Nanobody variants against a bacterial aldehyde ferredoxin oxidoreductase C-terminal domain-containing protein

Target sequence: MKHELWTEGEKSQTFCLSGPRGDSARGLLGPGAKLAWTCEASSYFEAMTKYYEYMGWGEYKSGFPEQDKKTYKELGWE

Starting nanobody, numbered sequentially along the chain: EVQLVESGGRLVRTGGSLRLSCAASGSLSDFSEMGWFRQAPGKEREVVALIGLVIGIAWHADFVKGRFTISRDNAKNTVYLQMNSLKPEDTAVYYCAAQHSKSGADYWGQGTQVTVSS

Modelled complex:
């Protein structure tokens, strides 16, 4: 599934799913928000891993990998 | 220091409902994931439900699917577990857990007892 990274100014960011499942998060964005980056990922774990890599924050370390590695297909979302 | 405080555990009858709360001492934005675990006497701790706080994705264990729902309130820095159609098998200490985004450290609450009587 496609994910979006929105930025507002220098320090505010919102990382969310594209489409209806991300609407709540995008609804909180102000008028100065800009789409900075997108990625494709099949799970929360994969999306967070790509997000951390893009931000330069190092490796995403999940505390609950059995759950957050479940794919969106396994959850019935695609 | 991060603190997680559970509340809402009590004695209820089979078929009853409860809502558990987990209040975080900081902002929920400091955590990548939060969730609920439970442990019955003589059993291993098991995951009940998790929520990814960055992307807002929830996962529920199969044994609670359709009965329990995890949710959050960012304004209150609180995560909830709504528990419906309770069974005696749901009797356990329920723990809130969270993973801090930057450190990767896990934090656990003290637990709240849920007892479901027949």
């Amino acid at each position: 599934m496609k994910h979006e990274l929105w930025t507002e100014g220098e320090k505010s960011q919102t990382f969310c799913l594209s489409g209806p499942r991300g609407d709540s998060a995008r609804g909180l964005l102000g008028p100065g928000a800009k789409l900075a980056w997108t990625c494709e990922a099949s799970s929360y774990f994969e999306a967070m891993t790509k997000y951390y890599e893009y931000m330069g924050w190092g490796e995403y370390k999940s505390g609950f990998p059995e759950q957050d590695k479940k794919t969106y297909k396994e959850l019935g979302w695609e | 220091e991060v603190q997680l405080v559970e509340s809402g555990g009590r004695l209820v009858r089979t078929g009853g409902s409860l809502r558990l709360s987990c209040a975080a001492s900081g902002s929920l934005s400091d955590f990548s994931e939060m969730g609920w675990f439970r442990q019955a006497p003589g059993k291993e701790r098991e995951v009940v439900a998790l929520i990814g706080l960055v992307i807002g994705i929830a996962w529920h264990a199969d044994f609670v699917k359709g009965r329990f729902t995890i949710s959050r309130d960012n304004a209150k820095n609180t995560v909830y577990l709504q528990m419906n159609s309770l069974k005696p098998e749901d009797t356990a200490v329920y723990y809130c857990a969270a993973q801090h985004s930057k450190s990767g450290a896990d934090y656990w609450g003290q637990g709240t007892q849920v007892t479901v009587s027949s």

All structures here, and all verdicts on whether binding rises, falls or holds, are computed rather than measured.

1. In the binder's CDR2 loop, Trp59 rests against target Gln67, Lys70 and Leu75. Is mutating tryptophan 59 to glutamate worthwhile? Prediction: Probably not; binding is expected to fall sharply, so the starting sequence remains the working design. The variant cannot be placed reliably on the target. The broad indole ring probably provides packing that a smaller, charged side chain cannot replace, even with a target lysine nearby.

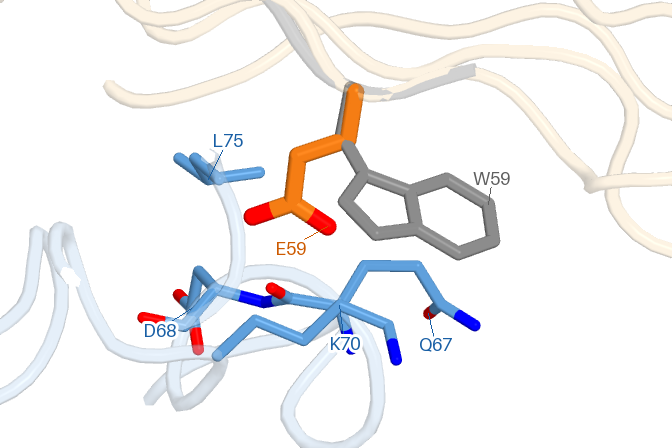
Tryptophan 59 to glutamate, laid onto the earlier pose, with the old side chain gray, the new one orange, and target Gln67, Asp68, Lys70 and Leu75 blue. Only one of the repeated predictions is pictured each time, with dashes for its possible hydrogen bonds; the text follows the consensus of the predictions, so the two can differ.

2. Binder Leu50, in CDR2, lies against target Phe64 and Gln67. How does leucine 50 to glutamine affect complex formation? Prediction: It is strongly disfavoured, and no dependable bound arrangement emerges. Glutamine is similar in size to leucine, so the likely problem is a polar amide beside the target's aromatic ring.

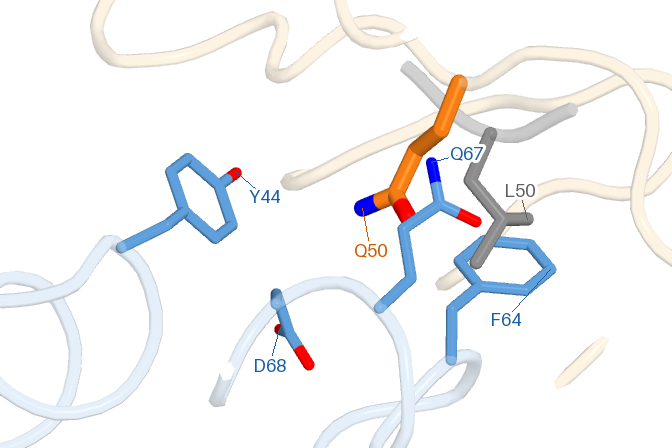
Leucine 50 to glutamine, with target Tyr44, Phe64, Gln67 and Asp68.

3. In CDR1, binder Ser32 makes a backbone hydrogen bond to target Tyr44, while binder Glu33 hydrogen-bonds to target Tyr60 and touches Tyr44, Phe64 and the like-charged Asp68. Would a variant combining serine 32 to valine, glutamate 33 to aspartate and leucine 50 to glutamine be preferred over the working design? Prediction: No, the working design is expected to bind far better. The variant's contacts are uncertain. The position 50 mutation could explain the loss alone, leaving the other two unjudged.

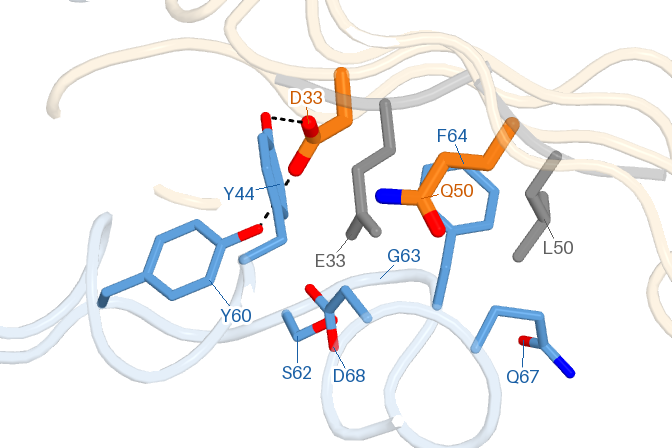
Glutamate 33 to aspartate and leucine 50 to glutamine, with target Tyr44, Tyr60, Phe64 and Asp68.

4. Binder Gly104, in CDR3, has no consistent contact with the target. Is glycine 104 to asparagine worth making? Prediction: Probably, yes; a gain in binding is expected. Asn104 reaches target Lys61, suggesting that a side chain here usefully extends the interface. This variant becomes the working design.

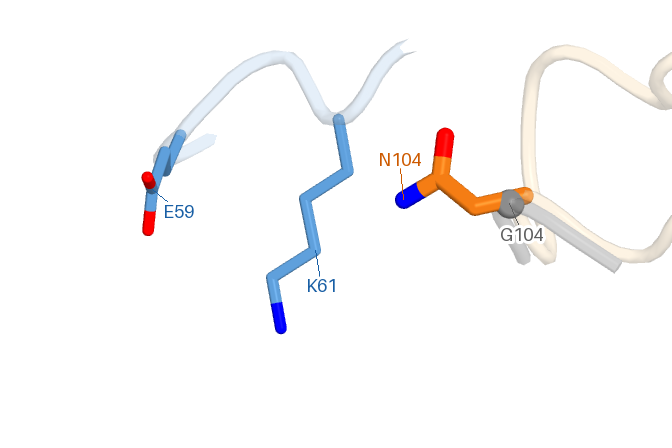
Glycine 104 to asparagine, with target Glu59 and Lys61.

5. Binder Gly52, in CDR2, only grazes target Tyr44. What does glycine 52 to methionine do to complex formation? Prediction: It is strongly disfavoured. Met52 meets target Tyr44 and Trp77, and binder Lys102 gains a backbone hydrogen bond to target Tyr52. However, binder Glu33 loses its bond to target Tyr60 and its contact with Asp68, and binder Ile55 leaves target His3. With these neighbours, the added bulk may shift the binder unfavourably.

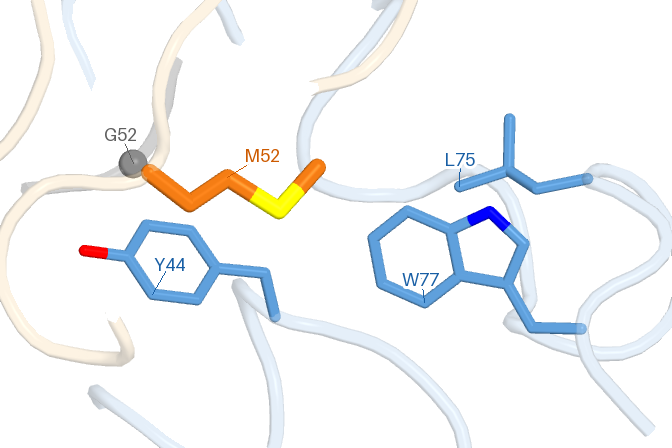
Glycine 52 to methionine, with target Tyr44, Leu75 and Trp77.

6. Binder Ile57, in CDR2, sits among target Leu17, Tyr44, Tyr72 and Trp77. Would isoleucine 57 to phenylalanine be preferred for engaging the target? Prediction: No, the working design is expected to bind much better. No convincing complex is modelled, perhaps because the rigid ring fits poorly among the target's aromatic side chains.

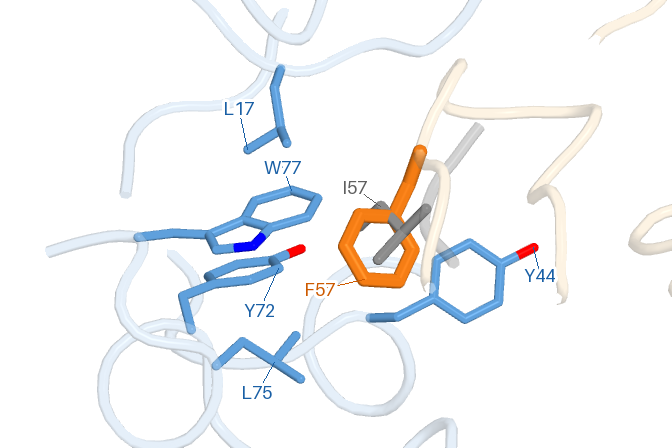
Isoleucine 57 to phenylalanine, with target Leu17, Tyr44, Tyr72 and Trp77.

7. Binder Gln99, in CDR3, hydrogen-bonds to the backbone of target Lys61 and Gly63, while binder Ser32 and Gly52 adjoin target Tyr44. Is it worth combining serine 32 to histidine, glycine 52 to methionine and glutamine 99 to leucine? Prediction: Probably not; computed binding drops steeply, and the binder's placement is uncertain. Leucine cannot make glutamine's side-chain hydrogen bonds, but Met52 is already harmful in this background, so the blame cannot be apportioned.

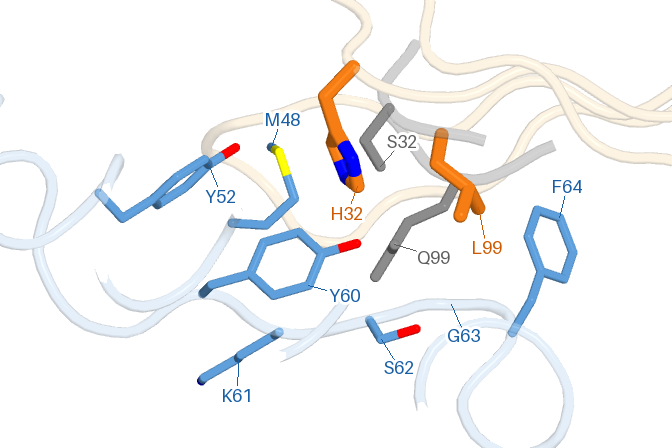
Glutamine 99 to leucine and serine 32 to histidine, with target Met48, Tyr52, Lys61 and Gly63.

8. Binder Leu53, in CDR2, just brushes target Tyr44. How does complex formation respond to leucine 53 to tryptophan? Prediction: It is strongly disfavoured, with no trustworthy bound structure. So slight a contact does not explain the loss; the large ring might disturb the loop's shape.

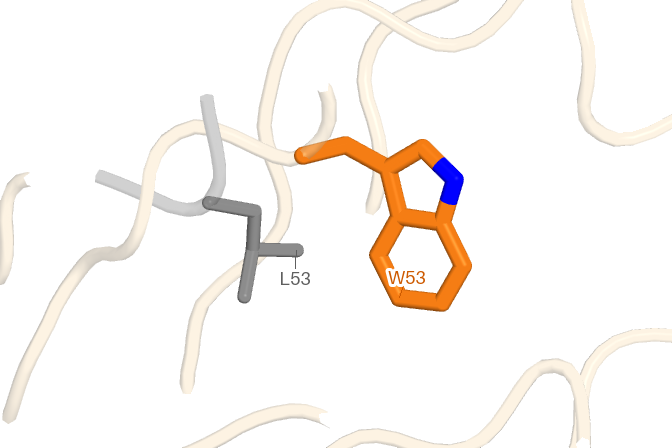
Leucine 53 to tryptophan, with no target residue close enough to draw.

9. Binder Ala98, in CDR3, makes marginal contact with target Phe64. Would alanine 98 to leucine improve on the working design? Prediction: No, the variant is expected to bind far less well. Its position on the target is unresolved. A small side chain may be needed at the base of CDR3 for the binder's own packing.

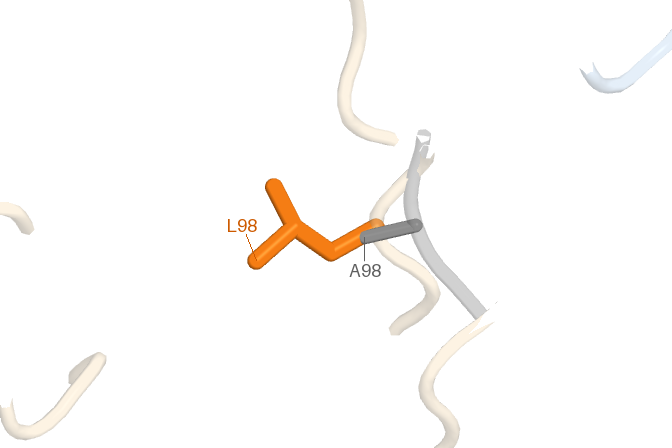
Alanine 98 to leucine, with no target residue near enough to show.

10. Binder Leu53 still has only glancing contact with target Tyr44. Is leucine 53 to isoleucine worthwhile? Prediction: Probably not; binding is expected to fall. Ile53 touches that tyrosine just as lightly, so contacts offer no explanation. Together with the tryptophan variant, this suggests that the loop prefers leucine's particular shape.

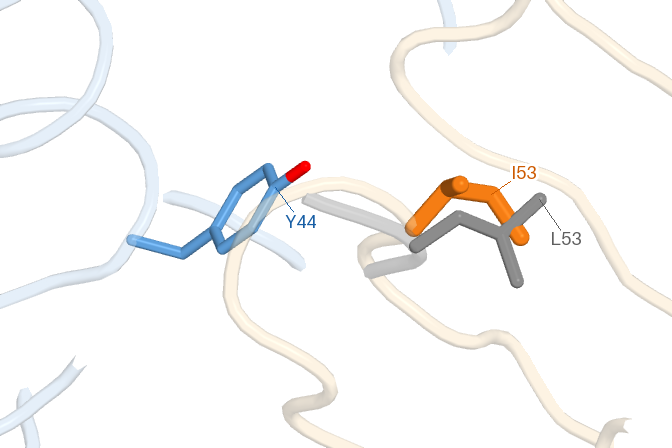
Leucine 53 to isoleucine, with target Tyr44.

11. Binder Ser101, in CDR3, makes a backbone hydrogen bond to target Tyr52. What is the effect of serine 101 to leucine on complex formation? Prediction: It is favoured, and the mutation joins the working design. Leu101 nestles against target Tyr52 and Trp57. Binder Lys102 and Asn104 gain hydrogen bonds to that tyrosine, and Asn104 gains another to the backbone of target Glu59. Covering the aromatic pair probably steadies CDR3, outweighing the contacts that binder Ile55 and Ile57 lose with target Met48 and Leu17, respectively.

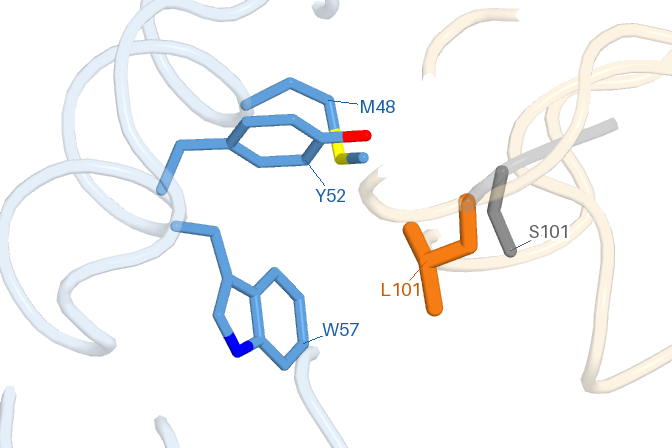
Serine 101 to leucine, with target Met48, Tyr52 and Trp57.

12. Binder Ile57 now touches target Tyr44, Tyr72 and Trp77. In CDR3, Lys102 contacts target Tyr52 and Trp57, and binder Asp106 skims target Gly63. Would a variant with isoleucine 57 to phenylalanine, lysine 102 to arginine and aspartate 106 to leucine be preferred? Prediction: No, the working design is expected to bind far better. Phe57 meets target Tyr44, Asp68, Leu75 and Trp77, Arg102 keeps lysine's contacts, and Leu106 reaches target Phe64, but binder Val47, Val54 and Trp59 lose some packing. Phe57 is the likeliest cause, given variant 6.

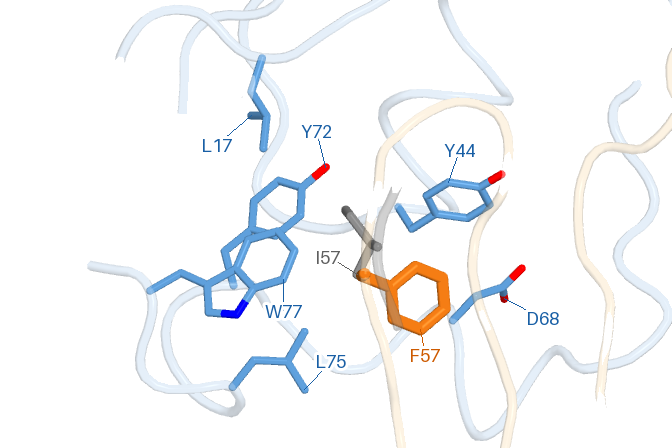
Isoleucine 57 to phenylalanine, with target Tyr44, Asp68, Leu75 and Trp77.

13. Binder Lys102 lies along target Trp57 and makes a backbone hydrogen bond to target Tyr52. Is lysine 102 to arginine worthwhile alone? Prediction: Not for binding; little change is expected, and the working design keeps lysine. Arg102 preserves both contacts, although binder Asn104 loses its bond to target Glu59. The two long, positive side chains seem interchangeable here.

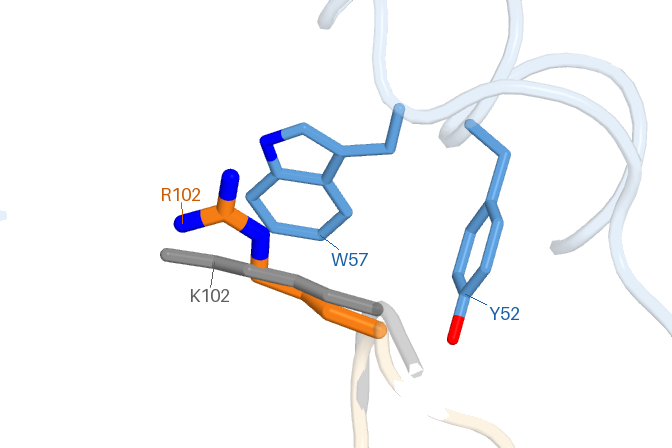
Lysine 102 to arginine, with target Tyr52 and Trp57.

14. Binder Gly52 grazes target Tyr44, binder Ile57 meets target Tyr44, Tyr72 and Trp77, and binder Lys102 contacts target Tyr52 and Trp57. How do glycine 52 to methionine, isoleucine 57 to glutamate and lysine 102 to arginine together affect complex formation? Prediction: It is favoured, and all three enter the working design. Glu57 forms a salt bridge with target Arg21 and touches Trp77, Met52 lies against target Tyr44 and Trp77, and Arg102 retains lysine's contacts. Methionine alone is harmful in variant 5, so replacing Ile57 may make room for it while adding a charge pair. However, Leu101 is also present now, and no single mutation can take the credit.

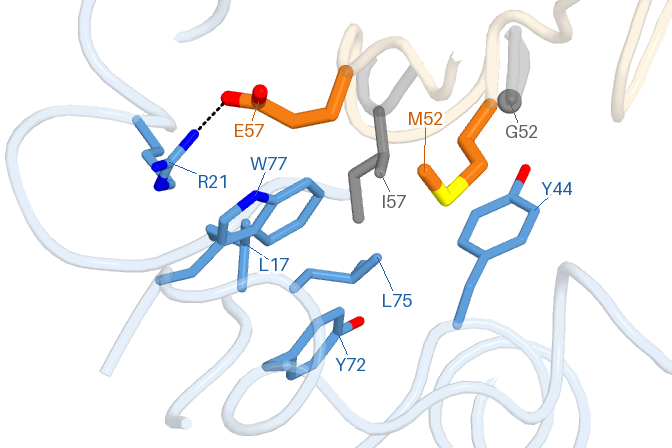
Isoleucine 57 to glutamate and glycine 52 to methionine, with target Arg21, Tyr44 and Trp77.

15. Binder Arg102 rests on target Trp57 and makes a backbone hydrogen bond to target Tyr52. Would arginine 102 to phenylalanine be preferred? Prediction: No, the working design is expected to bind better. Phe102 touches both target rings, but binder Leu101 loses target Trp57, and binder Asn104 loses its bonds to target Tyr52 and Glu59. The new ring seems to gain contact at its neighbours' expense.

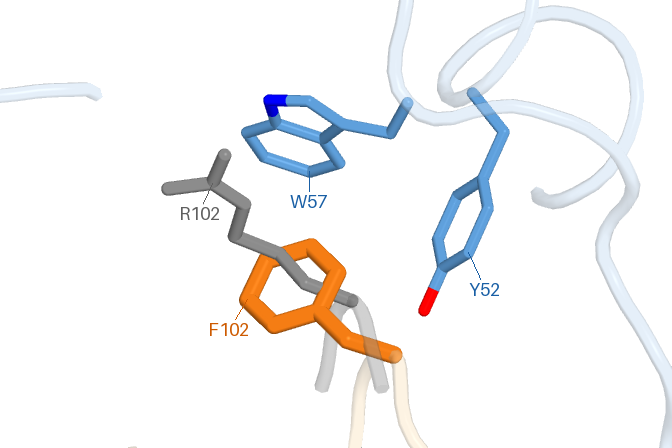
Arginine 102 to phenylalanine, with target Tyr52 and Trp57.

16. Binder Ile55, in CDR2, touches target Tyr44 and Trp77, binder Glu57 pairs with target Arg21, and binder Leu101 covers target Tyr52 and Trp57. Is it worth combining isoleucine 55 to alanine, glutamate 57 to methionine and leucine 101 to valine? Prediction: Probably not; a large loss of binding is expected, and no reliable complex emerges. Removing the salt bridge and shrinking two hydrophobic side chains could each contribute.

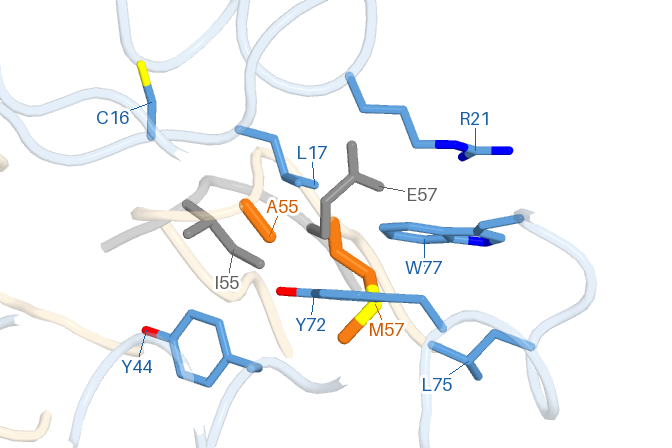
Isoleucine 55 to alanine and glutamate 57 to methionine, with target Arg21, Tyr44 and Trp77.

17. Binder Ile55 meets target Tyr44 and Trp77, binder Arg102 meets target Tyr52 and Trp57, and binder Asp106 brushes target Gly63. What do isoleucine 55 to leucine, arginine 102 to glutamate and aspartate 106 to tyrosine do to complex formation? Prediction: It is disfavoured. Leu55 contacts target Cys16, Leu17, Tyr44 and Tyr72, Glu102 keeps arginine's contacts, and Tyr106 settles on target Gly63. Binder Val54 loses a backbone hydrogen bond to target Tyr44. That loss or the charge reversal may matter, but the effects are not separated.

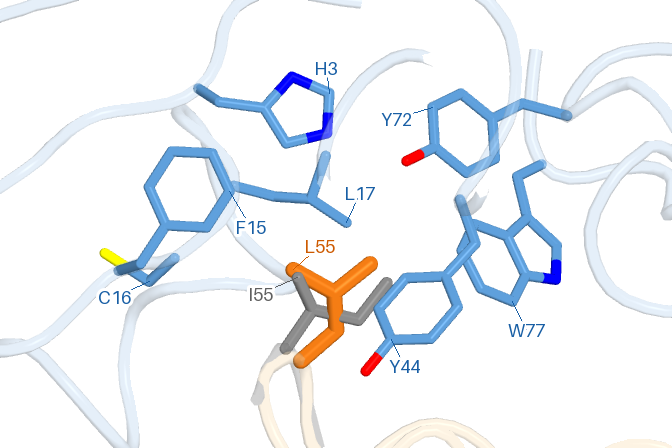
Isoleucine 55 to leucine, with target Cys16, Leu17, Tyr44 and Tyr72.

18. Binder Arg102 still contacts target Tyr52 and Trp57. Would arginine 102 to aspartate be preferred for engaging the target? Prediction: No, the working design is expected to bind much better. Asp102 loses target Trp57 and scarcely reaches Tyr52, whose hydrogen bond passes to the backbone of binder Leu101. Aspartate is probably too short to lie along the tryptophan, and its charge may add to the cost.

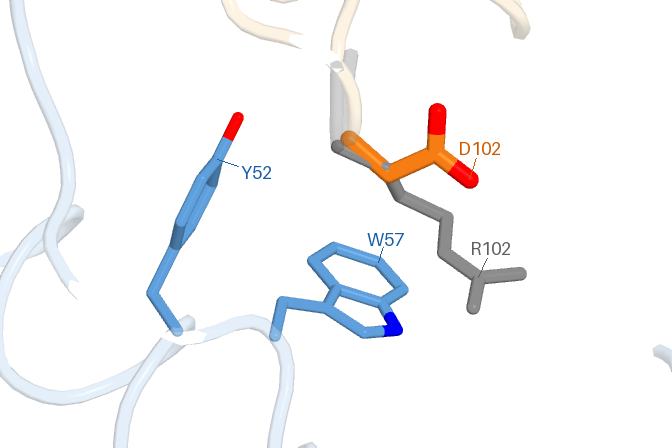
Arginine 102 to aspartate, with target Tyr52 and Trp57.

The best design overall is variant 14, predicted to bind far better than the start, with a confidently modelled interface. It differs from the start by Met52, Glu57, Leu101, Arg102 and Asn104.

Final sequence: EVQLVESGGRLVRTGGSLRLSCAASGSLSDFSEMGWFRQAPGKEREVVALIMLVIGEAWHADFVKGRFTISRDNAKNTVYLQMNSLKPEDTAVYYCAAQHLRSNADYWGQGTQVTVSS

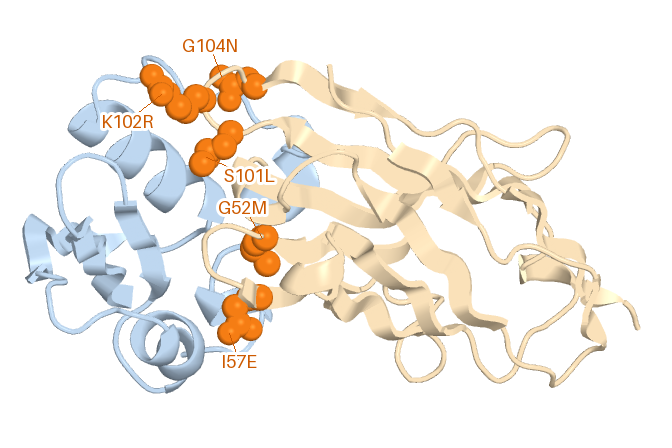
The final complex, with the target pale blue, the binder pale orange and side chains that differ from the start as orange spheres.

For this target, the predictions favour hydrophobic packing on its aromatic residues, bordered by polar contacts. In the binder's CDR2, they favour nonpolar Leu50 against target Phe64, broad Trp59 against target Gln67 and Lys70, and Val54 and Ile55 around target Tyr44. Binder Met52 is favoured only in a combination that includes Glu57, whose negative charge pairs with target Arg21. In CDR3, they favour hydrophobic Leu101 and a long, positive residue at 102 against target Tyr52 and Trp57, with the amides of binder Gln99 and Asn104 bonding to the target's backbone.

On the binder, the predictions argue against glutamine at 50, glutamate at 59, phenylalanine at 57, and aspartate or phenylalanine at 102. They also favour leaving Leu53 and Ala98 alone, even though both make little contact with the target.